Recognition of an RloB-like protein by a minibinder

A surface that mixes hydrocarbon, charged side chains and exposed backbone sets a binder a problem of compromise: burying nonpolar groups is favorable, but each polar group buried with them gives up water and needs a new partner. The target here, an RloB-like protein from Bacillota, spreads such a mixture over helices, strands and loops. Its binder is a minibinder of 68 residues.

Target sequence: MQFIKIKKGQIWCVYDKDSFPPEHFNGVEQRADNLNKENPELQYHTAWSNECIEFWFLLHFAYYTSNNHRTEYISFLNDKFSKLGIGKYQKNMKDIFKILMNNGNPKLAIRYAKRIIKNGQGKTPAEIAPGTKVYELVEELAKYLPEEIQNQFLEK

Starting binder sequence: MADIPGIRQILAAFRFDEATPEDRANRELEAAYVAELAELVRDKDTDVAVRLSPDGRSPTRIVNRRPR

Here is the predicted structure of the unmutated complex.
Amino acid sequence: MQFIKIKKGQIWCVYDKDSFPPEHFNGVEQRADNLNKENPELQYHTAWSNECIEFWFLLHFAYYTSNNHRTEYISFLNDKFSKLGIGKYQKNMKDIFKILMNNGNPKLAIRYAKRIIKNGQGKTPAEIAPGTKVYELVEELAKYLPEEIQNQFLEK
Amino acid sequence: MADIPGIRQILAAFRFDEATPEDRANRELEAAYVAELAELVRDKDTDVAVRLSPDGRSPTRIVNRRPR
């Protein structure tokens, strides 16, 4: 699990469901909500991905709602990367954000992720399969970027 | 900034110590994407991005310090 602190009073928890039991995966958001009530000056946000962050990457290239193991998402990414001439997807790919920004459509990825989350309203994070809230983090960070770059992520 | 009490409670809820070998292998990918996001805002008026690993094997990297 990774943490990003953005401005005074924000902490972003970035994590995948992977093979964790539903109660452990759901428990993070529940704990964050309780902390936010107890300490309103420091707000915890959860940028989870179910099953994995590769689903967030895949949304940069296509609207996709099939709940699959990460190997199938990786296979999809490998097909896209091969056609773009940038090689195979690798878990430790250091330029992955730039690759997605330059070769995919981040604005559409955000729209797709929002649609999936909205369609899963009332469900626990584990029940929204597949799904991702990483788009919320990207939207927040995009506000601090130069307008030219910001417009690639945010509508209008 | 480095020791925020709520982070410990979040980590305890996740029970990352129960991670499978495959789950542990995937951590570097998450770190790389998050590090790239933090790098994009490093010189902006934001807080320092802190990367924590709940399994005790952590390269925690402070990429920005908030001056305010």
């Amino acid at each position: 699990m990774q943490f990003i602190k953005i401005k005074k009073g924000q902490i972003w928890c970035v994590y995948d469901k992977d093979s964790f039991p539903p109660e452990h995966f759901n428990g993070v958001e529940q704990r964050a909500d309780n902390l936010n009530k107890e300490n309103p000056e420091l707000q915890y946000h959860t940028a989870w991905s179910n099953e994995c962050i590769e689903f967030w990457f895949l949304l940069h290239f296509a609207y996709y709602t099939s709940n699959n193991h990460r190997t199938e998402y990786i296979s999809f990414l490998n097909d896209k990367f091969s056609k773009l001439g940038i090689g195979k997807y690798q878990k430790n790919m250091k330029d992955i954000f730039k690759i997605l920004m330059n070769n995919g459509n981040p604005k559409l990825a955000i729209r797709y992720a929002k649609r999936i989350i909205k369609n899963g309203q009332g469900k626990t994070p584990a029940e929204i399969a597949p799904g991702t809230k990483v788009y919320e983090l990207v939207e927040e960070l995009a506000k601090y970027l130069p307008e030219e770059i910001q417009n690639q992520f945010l509508e209008k | 900034m480095a020791d925020i009490p709520g982070i410990r409670q979040i980590l305890a809820a996740f029970r990352f110590d129960e991670a499978t070998p495959e789950d542990r292998a995937n951590r570097e990918l998450e770190a790389a994407y998050v590090a790239e996001l933090a790098e994009l805002v490093r010189d902006k008026d934001t807080d320092v991005a802190v990367r924590l690993s709940p399994d005790g094997r952590s390269p925690t990297r402070i990429v920005n310090r908030r001056p305010r």

Structures and outcomes alike are computed, so every statement about binding is a prediction from a modeled interface, never a measurement. Each design carries one binder mutation and is ranked against the baseline, the best sequence so far.

The binder is first altered by Y33->V, and its predicted grip is greatly loosened. From the binder's second helix, tyrosine nestles among target I53, W56, F57, I96, F97 and V134 and hydrogen-bonds to W56. The variant cannot be placed reliably, but valine is presumably too short for this pocket, and it has no hydroxyl.

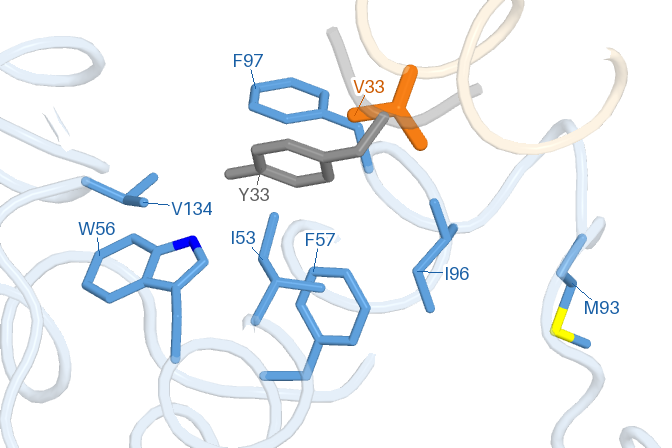
Y33->V overlaid on the earlier pose near target W56, F57 and F97, with the old side chain gray, the new one orange and target residues blue. Throughout, dashed lines are the polar contacts of just the one model drawn; the description keeps to bonds found in a majority of the models.

With E36->K, in the same helix, predicted affinity holds steady. Glutamate hydrogen-bonds to the backbone of target I96, F97 and K98 but lies near the like-charged D95. Lysine keeps only the F97 contact, so lost bonds and relieved repulsion may cancel. The baseline stands.

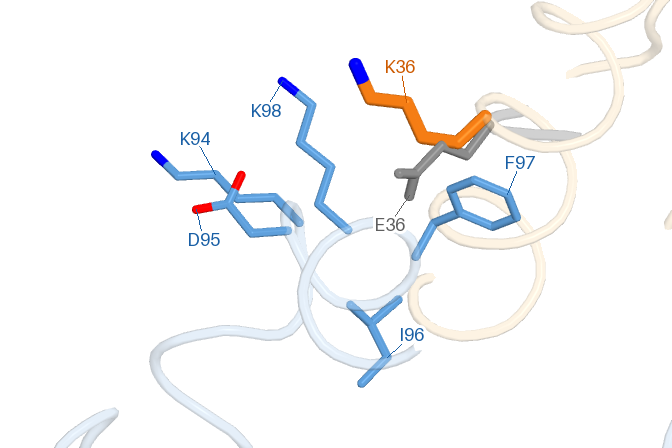
E36->K beside target D95, I96, F97 and K98.

The variant V41->S brings a large loss of predicted affinity. This loop valine rests against target L141, and with serine no dependable pose emerges. A small polar group is probably a poor partner for the leucine.

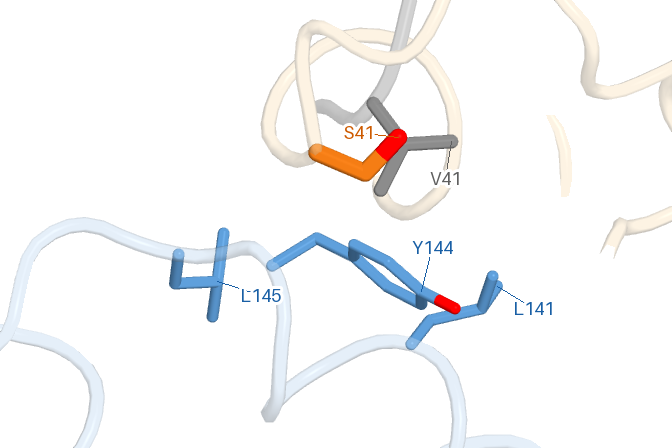
V41->S beside target L141, Y144 and L145.

The modeled interaction of the R61->V variant gains strength over the baseline. Arginine, in the binder's second strand, has no lasting partner, while valine only grazes target I11 and W12. The pose shifts, bringing binder P5 to target I6 and binder V41 to target Y144. Valine's preference for strands may matter more than its own contacts. This design becomes the baseline.

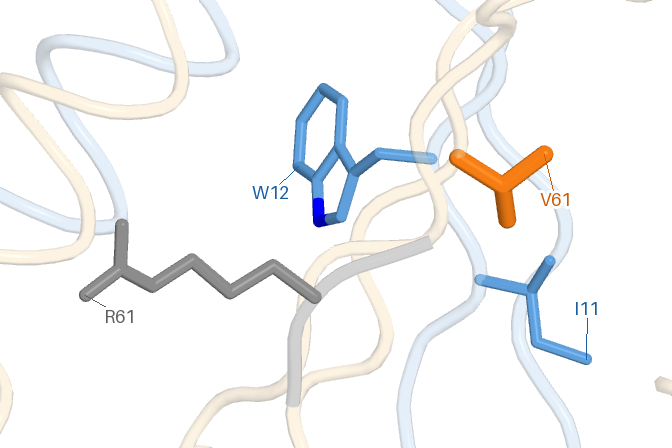
R61->V near target I11 and W12, with the old binder overlaid on the new pose.

Set against that baseline, F14->A is indistinguishable in predicted binding and is not kept. The loop phenylalanine touches target Y15, F20, H24, F25 and V28, whereas alanine reaches only V28. Gains elsewhere, including a backbone hydrogen bond between binder R42 and target Y144, may compensate.

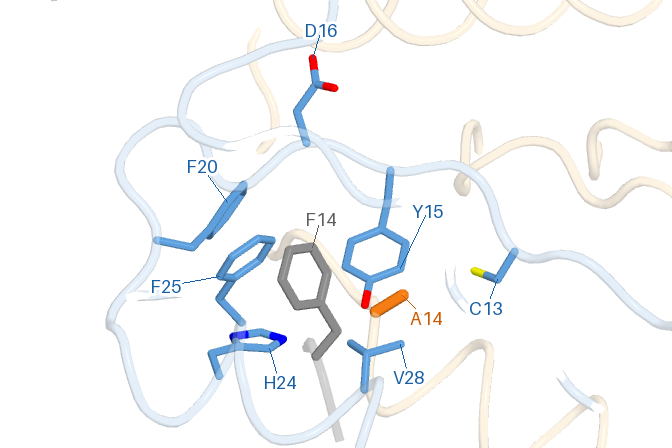
F14->A among target Y15, F20, H24, F25 and V28.

With L37->K, predicted binding goes down. Leucine extends from the second helix to target F97, V138 and L141; lysine finds no stable contact, and the binder sits differently. The likely cause is the cost of burying a charge among nonpolar groups.

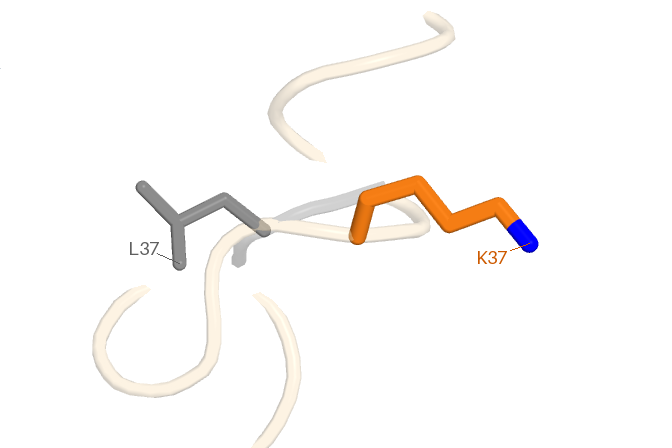
L37->K with the old binder overlaid on the new pose and no target residue near enough to draw.

The mutation R65->I greatly tightens the predicted grip. Arginine, in the second strand, lies against target I4 and I6. In a shifted pose, isoleucine meets target Q10, W12 and L141, and its backbone hydrogen-bonds to that of Q10. A branched hydrocarbon plausibly favors strand pairing while covering the neighboring nonpolar surface. It joins R61->V in the baseline.

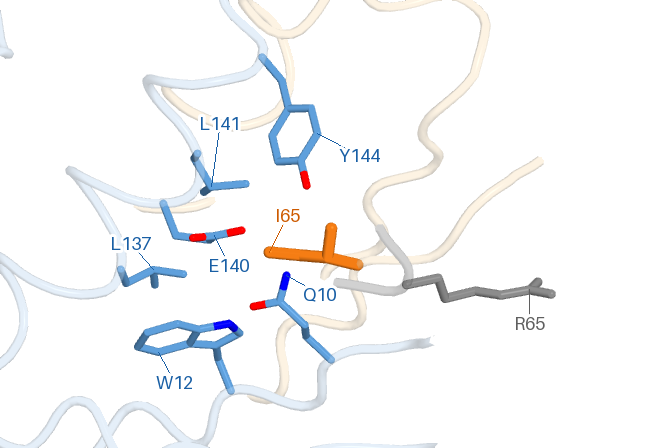
R65->I near target Q10, W12 and L141, with the old binder overlaid on the new pose.

When the binder is modified through L37->M, its computed affinity holds level. Methionine retains target F97, V138 and L141, trading L145 for A142 and F153. The pocket apparently accepts another flexible nonpolar chain, and leucine stays.

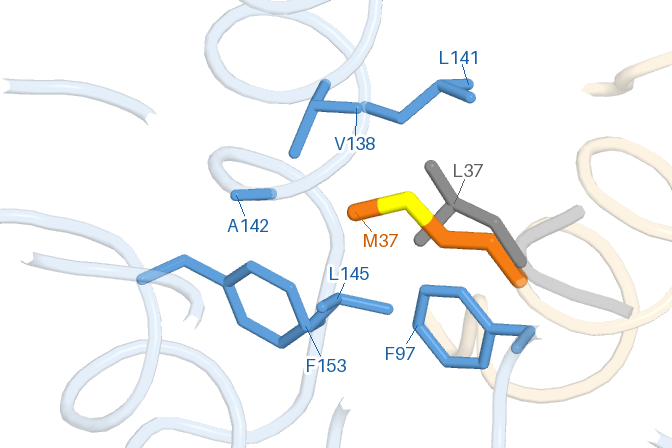
L37->M among target F97, V138, L141, A142 and F153.

For I62->Y, the prediction is a loss of affinity. Either side chain at this strand position touches target C13, so the local contact does not explain the result. Binder I10 loses target R31 and A32, hinting that the larger ring disturbs the binder's first helix.

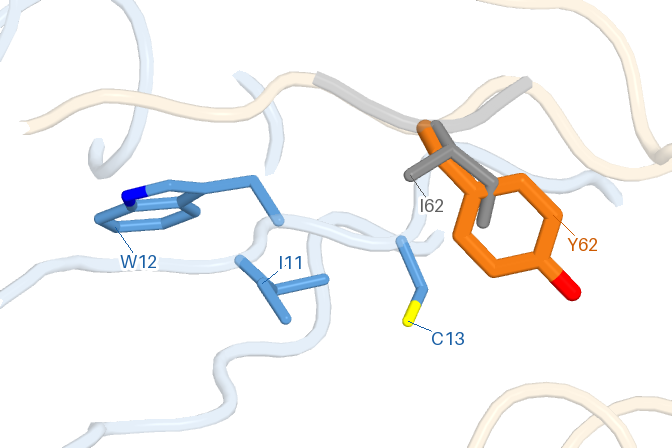
I62->Y beside target I11, W12 and C13.

The modeled interaction of the F14->M variant loses strength against the baseline. Methionine keeps target F20, H24, F25 and V28 but gives up Y15, and binder A13 loses its backbone hydrogen bond to target H24. Alanine also gives up Y15, without penalty on an earlier baseline, so that contact alone is no explanation.

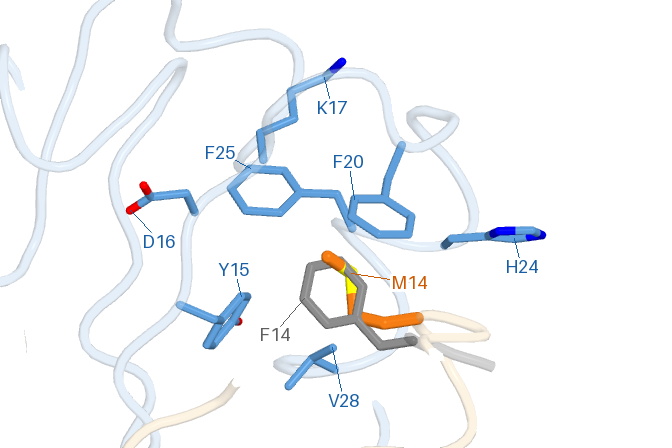
F14->M among target Y15, F20, H24, F25 and V28.

Compared with the baseline, L29->P is far inferior in predicted binding. Both residues contact target F57 and K91. Proline, however, lacks the amide hydrogen that a helix needs, and it probably distorts the segment that presents binder Y33 and L37.

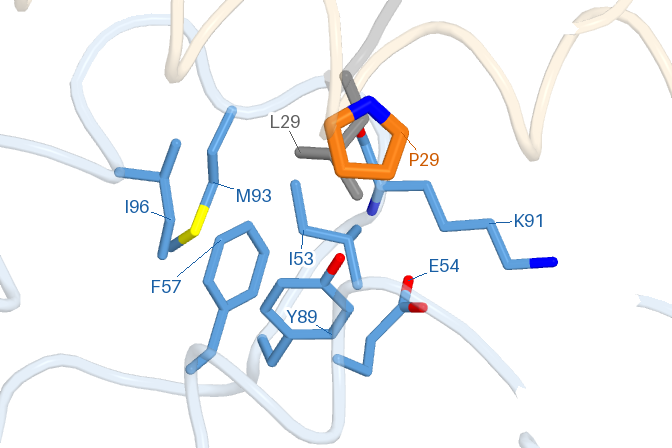
L29->P near target F57, Y89 and K91.

Predicted binding drops with A13->Y. Alanine, in the first helix, touches target H24 and hydrogen-bonds to it through the backbone. Tyrosine spreads over target H24, G27, V28 and R31, but that bond disappears and binder Q9, I10 and F14 shed contacts. The ring may be crowding its neighbors off the surface.

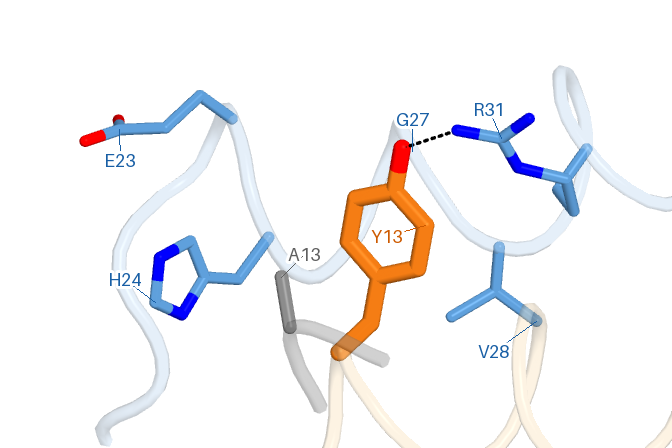
A13->Y against target H24, G27, V28 and R31.

The binder is altered by K44->V, and its predicted grip is tightened. The loop lysine has no regular partner, whereas valine contacts target I6 and Y144. A compact nonpolar group seems to put an idle position to use by covering both. The mutation enters the baseline.

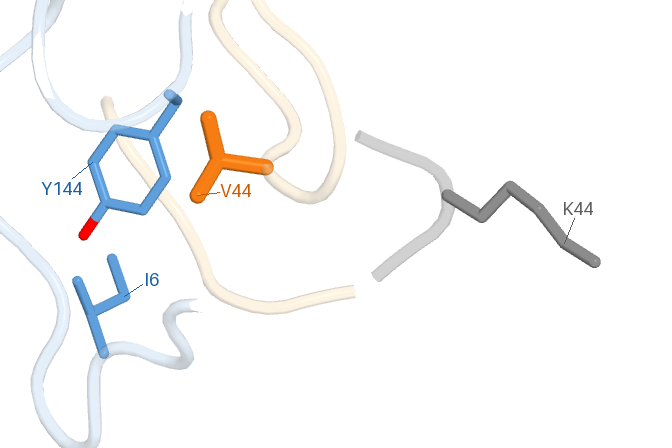
K44->V near target I6 and Y144, with the old binder overlaid on the new pose.

Through N26->D the second helix acquires a charge, and predicted affinity holds steady. Asparagine's hydrogen bonds to target R70 and K91 become salt bridges, but aspartate also lies near target D16, D18 and E54. Attraction and repulsion appear to balance, and asparagine remains.

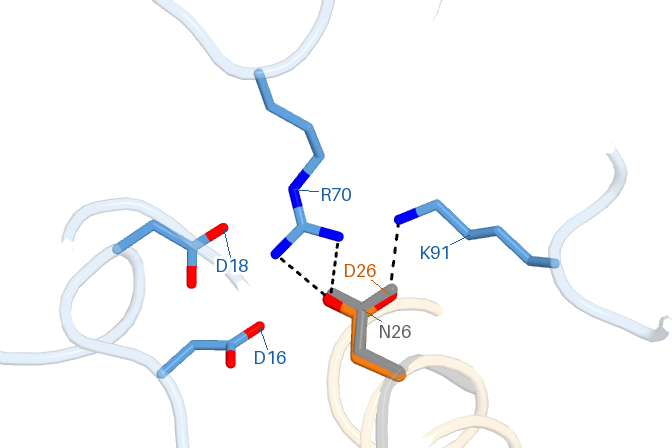
N26->D among target D16, D18, R70 and K91.

The variant F16->L gives parity in predicted affinity and is set aside. Leucine preserves this loop's contact with target F20 and adds S19, which suggests that an aromatic ring is dispensable here.

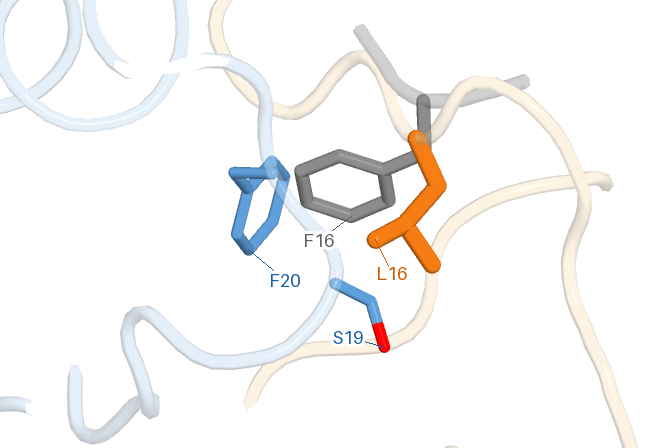
F16->L beside target S19 and F20.

The modeled interaction of the L37->Y variant keeps the strength of the baseline. Tyrosine retains target F97, V138, L141 and L145 and adds hydrogen bonds to the backbone of V138 and A142. These may only repay the cost of taking its hydroxyl out of water. Leucine is kept.

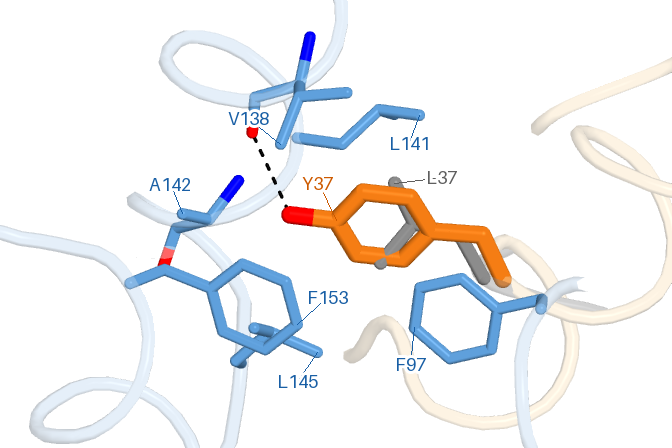
L37->Y among target F97, V138, L141, A142 and L145.

Set against the baseline, T60->V proves equivalent in predicted binding. The strand threonine hydrogen-bonds to the backbone of target V14, while the similarly shaped valine leans on C13 and Y15. The exchange of polar for nonpolar contact seems even, and threonine stays.

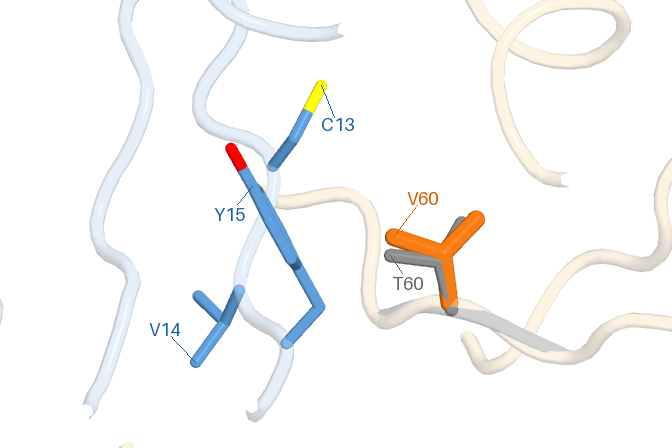
T60->V beside target C13, V14 and Y15.

With A13->Y, now on the baseline that includes K44->V, predicted binding goes down. Alanine here touches target V28 and R31, and tyrosine covers H24, G27 and V28. Binder Q9 loses its backbone hydrogen bond to target R31 and its contact with L35, again consistent with too much bulk between the helices.

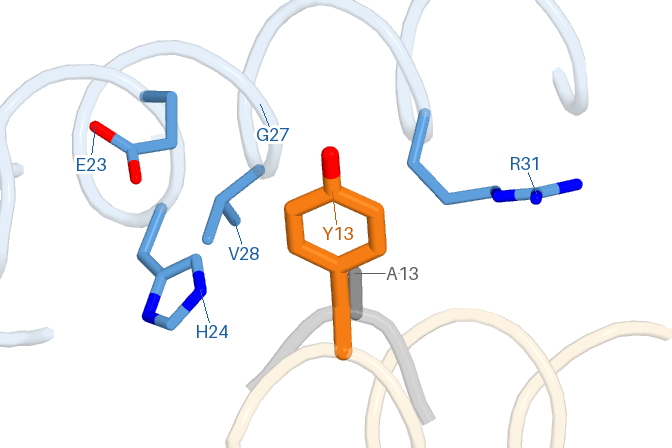
A13->Y on the later baseline, against target H24, G27, V28 and R31.

The mutation I4->V leaves the predicted grip as it was and is not adopted. In the binder's opening loop, valine keeps target I11 and gains L42, while binder P5 loses L42. The contact seems merely to pass between neighbors.

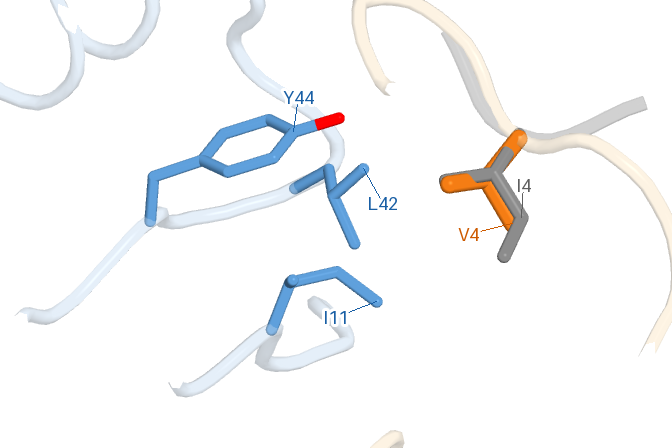
I4->V near target I11, L42 and Y44.

The best design of the series combines R61->V, R65->I and K44->V. It ranks far above the start in predicted binding, and its interface is modeled with confidence.

Final binder sequence: MADIPGIRQILAAFRFDEATPEDRANRELEAAYVAELAELVRDVDTDVAVRLSPDGRSPTVIVNIRPR

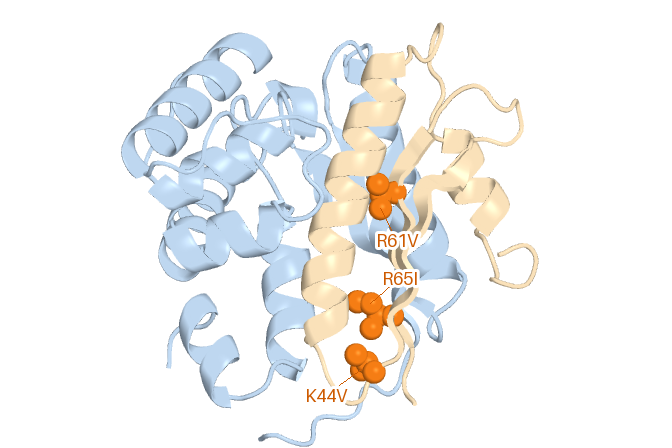
The final complex, with the target pale blue, the binder pale orange and side chains that differ from the start as orange spheres.

The predictions favor a binder that lays an intact helix along the target's nonpolar surface. Binder Y33 supplies a large ring and a hydrogen bond at target W56. Position 37 needs a sizable uncharged side chain against target F97, V138 and L141, with leucine, methionine and tyrosine serving alike. In the following loop, valines at 41 and 44 together cover target L141, Y144 and I6. The binder's second strand pairs with the backbone of target Q10, W12 and V14, and fares better with branched nonpolar residues than with arginine at 61 and especially 65.

The same predictions argue against valine at binder position 33, serine at 41, proline at 29, lysine at 37, methionine at 14 and the bulk of tyrosine at 13 or 62. New salt bridges at 26 and hydrogen bonds at 37 bring no net advantage. Every predicted gain comes from replacing a long, positively charged side chain with a compact hydrophobic one beside nonpolar target surface.